Binding a mixed nonpolar and charged surface on HoxO

A surface that mixes nonpolar side chains with charges of both signs poses an awkward chemical problem, because covering the nonpolar parts can also strip water from the charges. The site considered here, formed by helices and loops of the hydrogenase expression/formation protein HoxO from Azotobacter vinelandii, was such a surface.

The target sequence was: MIHPLIQRLTTTLGYPLLDADGLDRQVRTQPFSVLFFAGDPQRFPEALDVAVILPELVKAFPQLAPALIAGADEARLQGRYGFSVWPSLVFLAGERYLGCLSRVLDWGEYLERIPAILAGENEDLPRIPVLSPESGTPSCSPMETSES

The starting minibinder, 87 residues long, was: SEKFKALKDEIYSLIAQFPEAIEAIKEAGIPVDFNKVGHFLFAFLKEFRATEAAEGKLSEEEVRRRYKNLIKIIKREVKKARKVAAQ

Predicted complex (target, then binder):
């Protein structure tokens, strides 16, 4: 059973629900995309928070074409983008991975980090990876800057 | 838990209504400070999750009071936004 806040994204707001083939079409046709990997809201209740916030982020950054990733395809597509925490927002320029934001952030953090992701500035941040396991801070570092 | 399902369902409904009310302000040509909208939604959701986490830790009466207060807060914001959109 799909939670009403997630369902609202596809039914009321018209966000496409993408499987792998749909994602391939999305990246060929849209200059910029934000992909929502909601996971299971019962396991990851922050997915509902992101579902509420995502349409507001798209209003703030109207160049982004939003889409929801089909739950059955999330595990397969996760490996393509290398995130390990749900929920996640993955940002693309065409097919090129720009970065991701995991869990739920403060609104001001979205307004600060999304422009940097879209401009490619996050690519410079992880010259020396910083691992911080103690705080439980979400880690959606630029594409695992490496094996590390 | 299921004890609070009706209250949580009402909160989810109001959460869906609030952005629509804000959009109606924008569609009316009235400037909207989306930074303040985002801050409100985030703070509201944070309190909602904190109340959920308090289930089983606080008395049922106290948890119910907190959910009812959240409902009151967001209902007021929806009503205020609709009034602004109608001016």
């Amino acid at each position: 059973m799909i939670h009403p806040l997630i369902q609202r994204l596809t039914t009321t707001l018209g966000y496409p629900l993408l499987d792998a083939d749909g994602l391939d079409r999305q990246v060929r046709t849209q200059p910029f995309s934000v992909l929502f990997f909601a996971g299971d809201p019962q396991r990851f209740p922050e997915a509902l928070d992101v579902a509420v916030i995502l349409p507001e982020l798209v209003k703030a950054f109207p160049q982004l074409a939003p889409a929801l990733i089909a739950g059955a395809d999330e595990a397969r597509l996760q490996g393509r983008y290398g995130f390990s925490v749900w929920p996640s927002l993955v940002f693309l320029a065409g097919e090129r991975y720009l970065g991701c934001l995991s869990r739920v952030l403060d609104w001001g953090e979205y307004l600060e980090r999304i422009p940097a992701i879209l401009a490619g500035e996050n690519e410079d941040l992880p010259r020396i990876p910083v691992l911080s396991p103690e705080s439980g801070t979400p880690s959606c570092s630029p594409m695992e800057t490496s094996e590390s | 838990s299921e004890k609070f399902k009706a209250l949580k369902d009402e909160i989810y409904s109001l959460i869906a209504q609030f952005p629509e009310a804000i959009e109606a302000i924008k569609e009316a040509g009235i400037p909207v400070d989306f930074n303040k909208v985002g801050h409100f939604l985030f703070a509201f959701l944070k309190e909602f999750r904190a109340t959920e986490a308090a289930e089983g830790k606080l008395s049922e009466e106290e948890v119910r009071r907190r959910y009812k207060n959240l409902i009151k807060i967001i209902k007021r914001e929806v009503k205020k936004a609709r009034k602004v959109a109608a001016q």

Every structure and every effect on binding described here was computed, and none was measured. Each candidate was made from the best design so far, called the parent, and compared with it.

The first candidate carried A16L and P19L in binder helix 1. The starting design could not be placed reliably on HoxO, so Ala16 and Pro19 had no assignable contacts. The binder with both mutations was predicted to outbind the parent by a wide margin, and it became the new parent. Leu16 lay against target Leu5 and Arg8, and Leu19 against target Arg8 and Val52. The leucines plausibly supplied missing nonpolar surface, and removing proline may have steadied the helix, but neither mutation was tested alone.

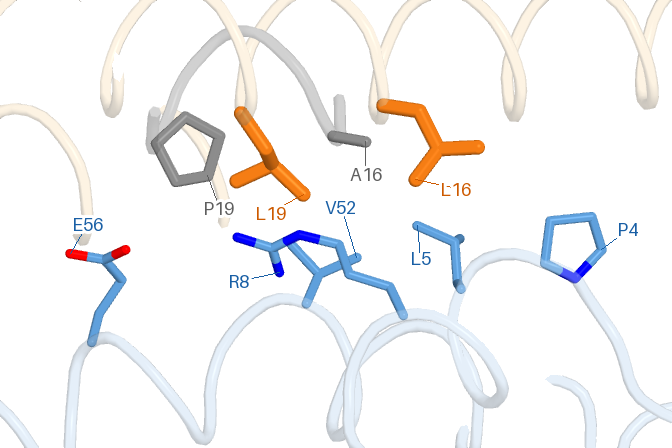
A16L and P19L are shown with target Leu5, Arg8 and Val52, with old side chains in gray, new ones in orange and target residues in blue. These views use one predicted model apiece and draw its polar contacts as dashes; the text goes by what most predictions agree on, which may be fewer bonds.

Next, E23D shortened a helix 1 glutamate that had no persistent target contact. Predicted binding was essentially unaffected, and the parent stayed. Asp23 formed a salt bridge with target Arg8, but an exposed ion pair may barely repay the cost of displacing water.

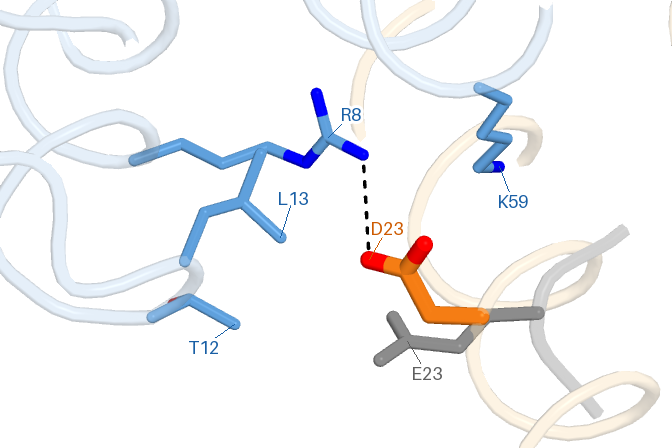
E23D is shown with target Arg8, Thr12, Leu13 and Lys59.

In helix 2, H39E replaced a histidine resting on target Trp107. Modelled affinity was neither gained nor lost, and the mutation was not kept. Glu39 only grazed the tryptophan, while binder Phe42 gained contact with it and binder Leu19 lost contact with target Val52. The histidine's packing seemed dispensable.

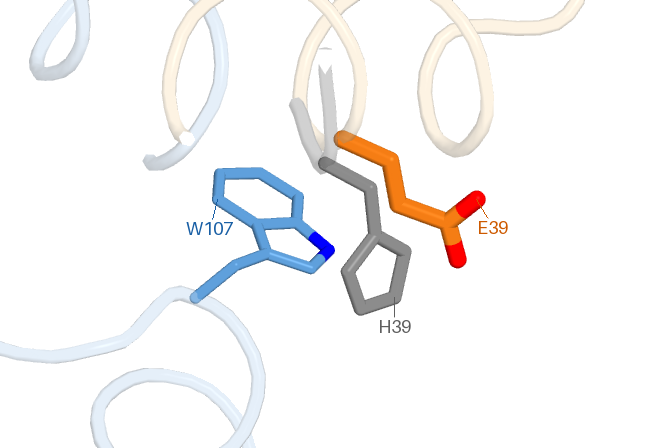
H39E is shown with target Trp107.

K26W and N35W came together. Lys26 in helix 1 had touched target Lys59 despite their like charges, and Asn35 in helix 2 had hydrogen-bonded to target Trp107. The prediction was a regression from the parent, which was retained. Neither new tryptophan found a lasting partner. Binder Phe42 shifted from target Leu105 toward Ile53, Trp107 and Tyr110, while binder Tyr12 and His39 lost target Leu5 and Trp107, respectively. The large rings may have disturbed the fit without adding packing of their own.

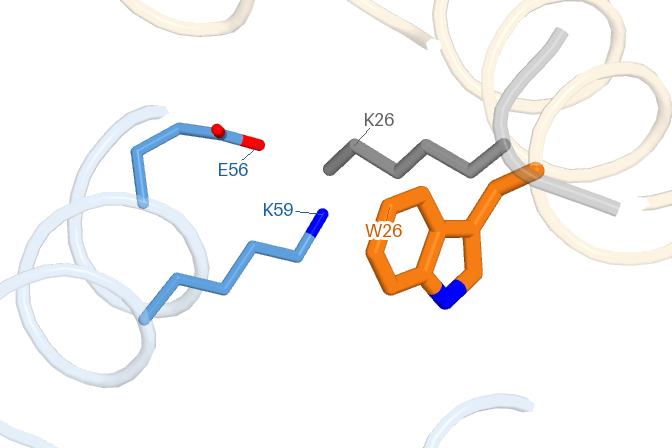
K26W is shown with target Glu56 and Lys59.

Y12R and L16F altered neighboring turns of helix 1, where Tyr12 had covered target His3, Leu5 and Leu48, and Leu16 had met target Leu5 and Arg8. Relative to the parent, the pair was predicted to disfavor complex formation strongly, and it was dropped. No reliable bound arrangement remained to inspect. A charge near the target's leucines, a bulkier ring at position 16, or both could have spoiled this patch.

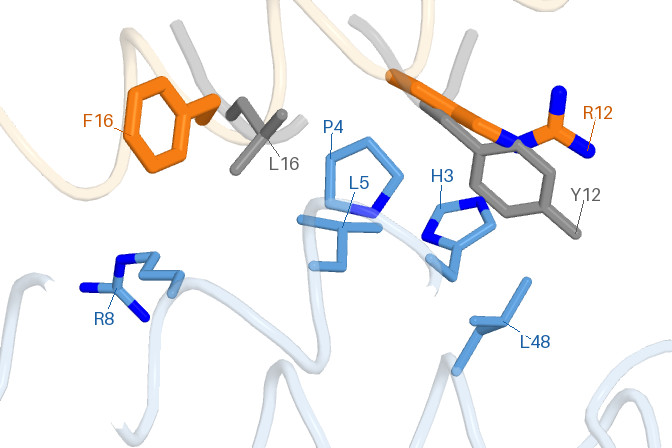
Y12R and L16F are shown with target His3, Leu5, Arg8 and Leu48.

K26R changed the binder lysine lying against target Lys59. This candidate was predicted to outbind the parent by far, and the mutation was carried forward. Arg26 stayed against Lys59 but also formed a salt bridge with target Glu56, and binder Phe42 gained contact with target Ile53. Arginine's longer reach and broad guanidinium group probably let it engage a carboxylate that lysine had missed.

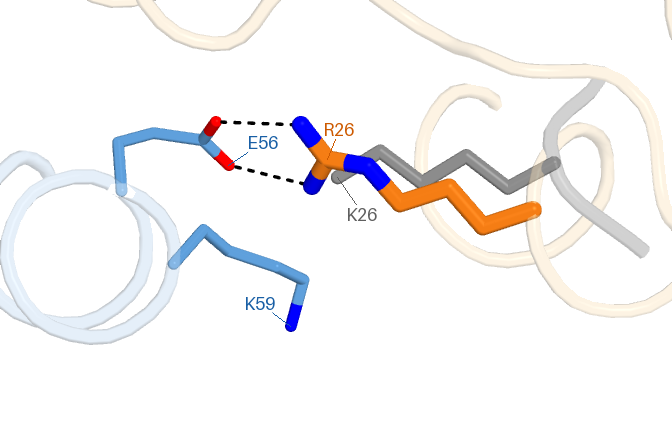
K26R is shown with target Glu56 and Lys59.

Y12D was then examined, removing the binder ring that covered target His3, Leu5 and Leu48. Computed binding was diminished, and the parent stood. Asp12 touched and hydrogen-bonded to His3 but left both leucines, and binder Arg49 lost its hydrogen bond to the backbone of target Pro45. A small polar group apparently could not replace a broad ring on a largely nonpolar patch.

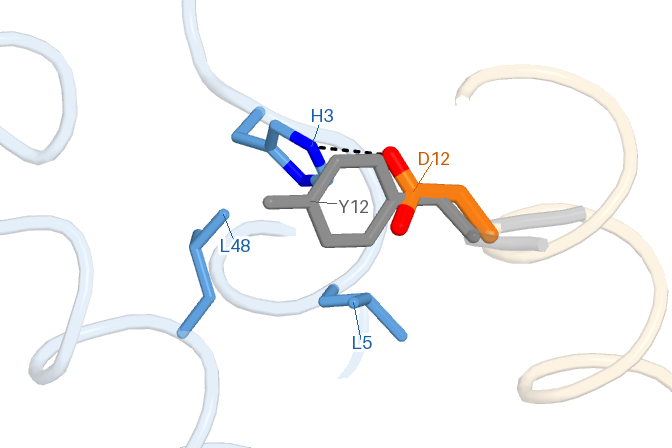
Y12D is shown with target His3, Leu5 and Leu48.

F34T replaced a helix 2 phenylalanine that leaned on target Lys59 and Ala60. As a result, a little predicted affinity was gained, and this candidate became the parent. Thr34 kept the Ala60 contact and hydrogen-bonded to target Glu56. Either that bond or the better fit of a small, branched side chain could have accounted for the slight gain.

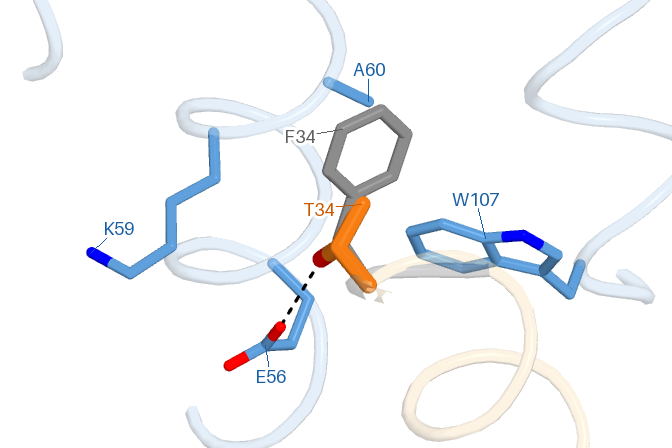
F34T is shown with target Glu56, Lys59, Ala60 and Trp107.

T34V and H39E followed, removing the threonine that met target Glu56 and Ala60 and the histidine on target Trp107. The prediction showed no real change from the parent, which stayed. Val34 touched all three of those target residues, Glu39 lay on Trp107, and binder Leu16 reached target Pro4. Valine has threonine's shape without its hydroxyl, so compact shape seemed more important at position 34 than the hydrogen bond, although the second mutation left some doubt.

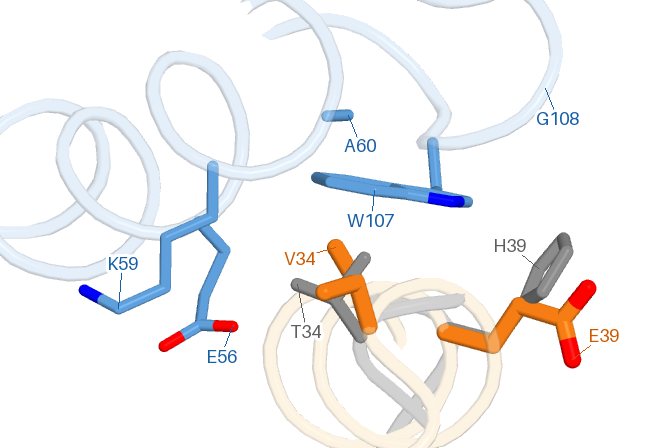
T34V and H39E are shown with target Glu56, Ala60 and Trp107.

L19E put a charge where the binder leucine had contacted target Arg8 and Val52. In the model, it seemed to disfavor complex formation, and leucine was retained. Glu19 formed a salt bridge with Arg8 and still touched Val52. Helix 1 picked up other contacts, but binder Arg49 lost its hold on target Pro45. Holding a carboxylate against a valine probably cost more in desolvation than the ion pair returned.

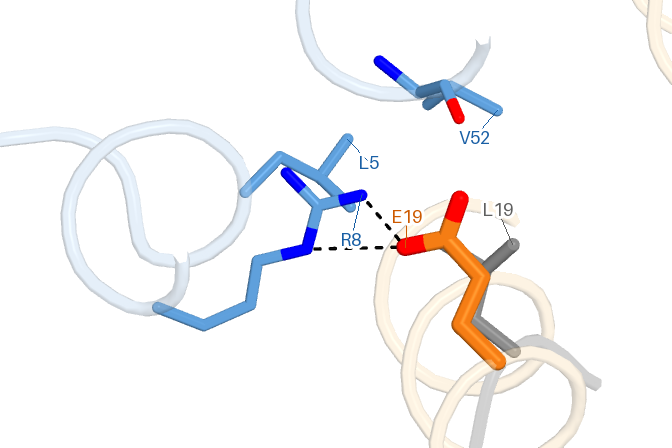
L19E is shown with target Leu5, Arg8 and Val52.

R26Y was paired with F42L. Binder Arg26 had bridged to target Glu56 and touched Lys59, while Phe42 in helix 2 had covered the target loop at Val104, Leu105 and Asp106. This binder was predicted to match the parent and did not replace it. Tyr26 kept only the Lys59 contact, and Leu42 settled among target Ile53, Asp106, Trp107 and Tyr110. Binder Glu23 also gained a salt bridge with target Arg8. These changes may have offset the loss of arginine, whose salt bridge was evidently not essential in this combination.

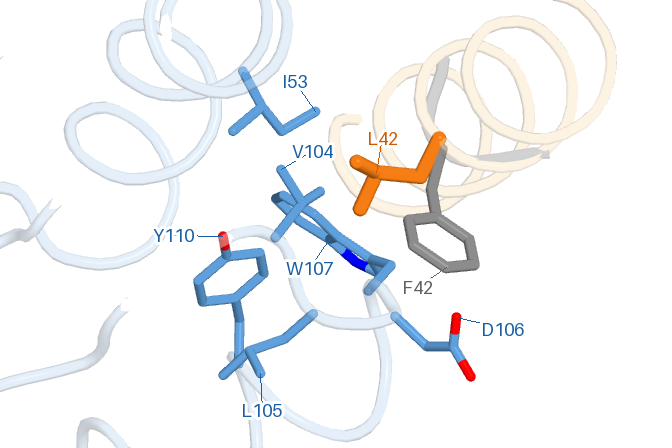
F42L is shown with target Ile53, Val104, Leu105, Asp106, Trp107 and Tyr110.

H39D exchanged the binder histidine on target Trp107 for a short acid. Modelled binding was unaffected, and the parent remained. Asp39 still touched the tryptophan, suggesting that this contact did not need a ring.

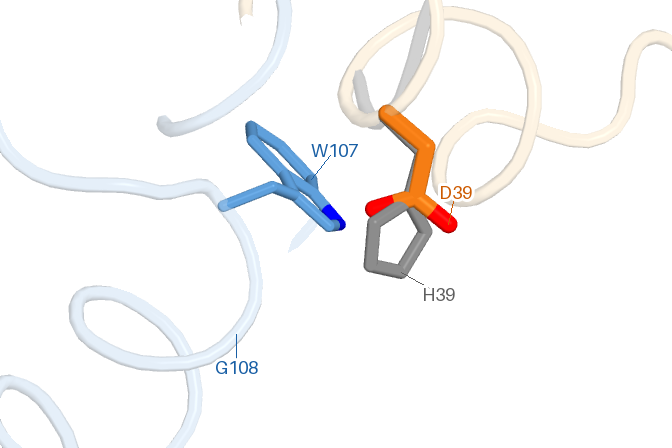
H39D is shown with target Trp107 and Gly108.

N35D added a charge to the binder side chain that hydrogen-bonded to target Trp107. Predicted affinity was neither gained nor lost, so asparagine stayed. Asp35 preserved the bond, probably because both side chains offer an acceptor oxygen at the same reach.

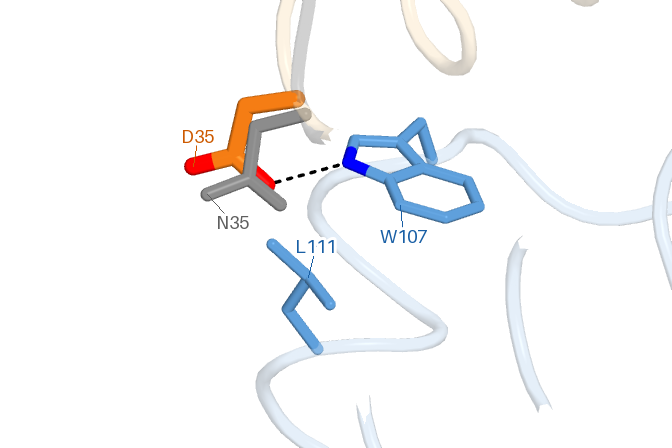
N35D is shown with target Trp107 and Leu111.

L19Y and H39Y replaced the leucine on target Arg8 and Val52 and the histidine on target Trp107. The computed result was a step back from the parent, and neither mutation was kept. Tyr19 retained both contacts and added hydrogen bonds to target Glu56 and to the backbone at Val52 and Glu56. Tyr39 lay on target Trp107 and Gly108. These contacts did not explain the decline, though the larger polar rings may have carried a steric or desolvation cost.

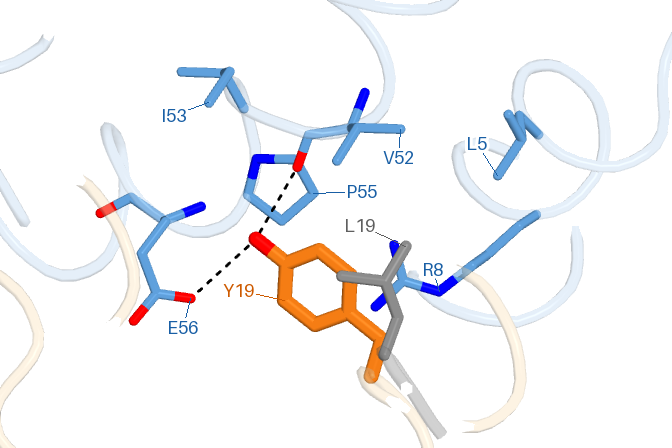
L19Y is shown with target Arg8, Val52 and Glu56.

V37H and G38L enlarged adjacent helix 2 residues, of which Val37 had rested on target Glu56 and Gly38 had just brushed target Trp107. Relative to the parent, the pair was predicted to disfavor complex formation slightly, and it was set aside. His37 found no stable partner, whereas Leu38 met both Glu56 and Trp107. Binder Asn35 and His39 lost their contacts with that tryptophan, so the leucine may have crowded out its neighbors.

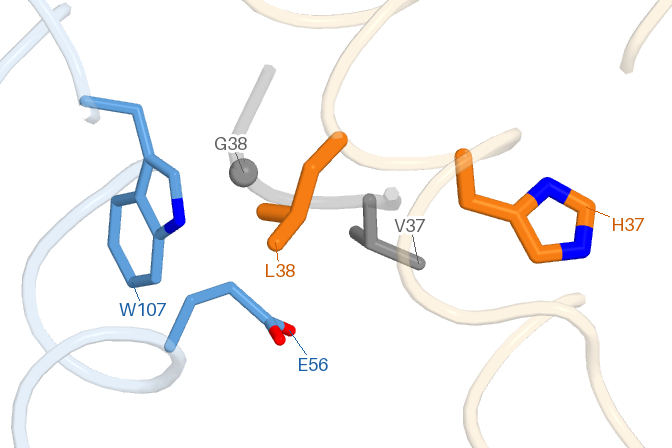
V37H and G38L are shown with target Glu56 and Trp107.

T34K was combined with R49W, also in helix 2. Thr34 had met target Glu56 and Ala60, while Arg49 had lain along target Pro45 and Asp49, hydrogen-bonding to the proline's backbone and forming a salt bridge with the aspartate. This binder was predicted to underperform the parent badly, and it was dropped. Trp49 touched only target Glu46. Lys34 contacted target Lys59 and Ala60 and bonded to the Lys59 backbone, while binder Leu16 lost target Leu5. Losing the arginine's polar anchor was a plausible cause, but so was placing one lysine beside another.

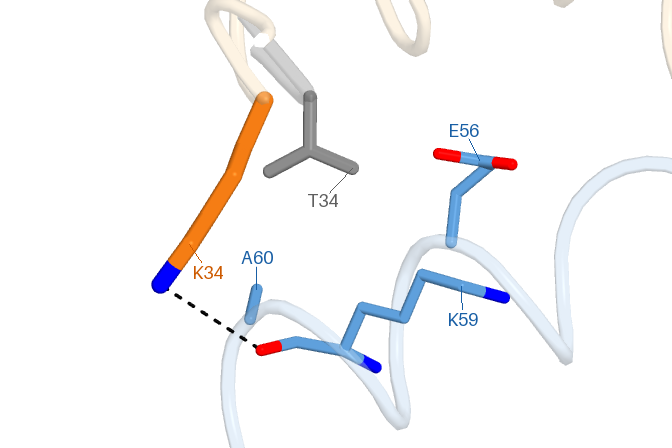
T34K is shown with target Glu56, Lys59 and Ala60.

F42E put an acid in place of the binder ring on target Val104, Leu105 and Asp106. Predicted binding was about the same, and the parent was kept. Glu42 sat against the like-charged Asp106, but also touched target Trp107 and hydrogen-bonded to its backbone. Binder Lys46 gained a salt bridge with Asp106, and binder Ile15 and Leu41 reached target Leu5 and Ile53, respectively. Together these contacts may have compensated for the ring.

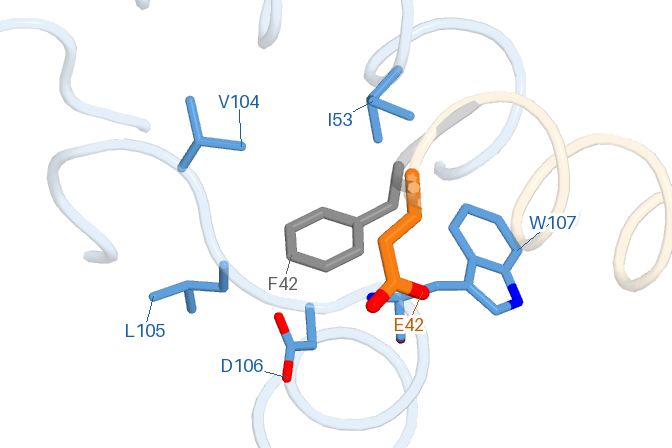
F42E is shown with target Val104, Leu105, Asp106 and Trp107.

The best design overall carried A16L, P19L, K26R and F34T. It had a confidently modelled interface and was predicted to bind far better than the start.

Its sequence was: SEKFKALKDEIYSLILQFLEAIEAIREAGIPVDTNKVGHFLFAFLKEFRATEAAEGKLSEEEVRRRYKNLIKIIKREVKKARKVAAQ

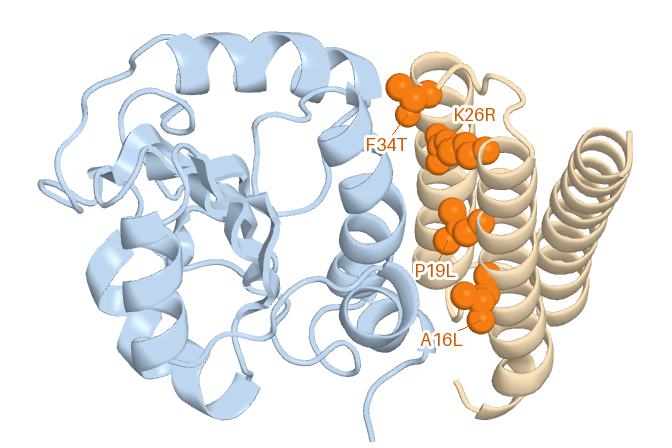
The whole final complex is shown with the target in pale blue, the binder in pale orange and the side chains that differ from the start as orange spheres.

Taken together, the predictions favored a nonpolar face on binder helix 1, with tyrosine at 12 and leucines at 16 and 19 covering target Leu5, Leu48, Val52 and Arg8. Binder Ile15, Leu41 and Leu45 also gathered around target Val52, though they were never varied. Around this core, the predictions favored arginine over lysine at binder position 26, within reach of target Glu56, and slightly favored a small branched residue at 34. They were also consistent with keeping a hydrogen bond acceptor at 35 for target Trp107 and arginine at 49 for target Pro45 and Asp49. Binder positions 23, 39 and 42 tolerated some change.

The predictions disfavored acids at binder positions 12 and 19, even when these made new polar bonds. Less certainly, because the mutations came in pairs, they disfavored arginine at 12 with phenylalanine at 16, tryptophans at 26 and 35, tyrosines at 19 and 39, extra bulk at 37 and 38, and lysine at 34 with tryptophan at 49. The favored binder kept the target's nonpolar patch covered and met its charges from the edges.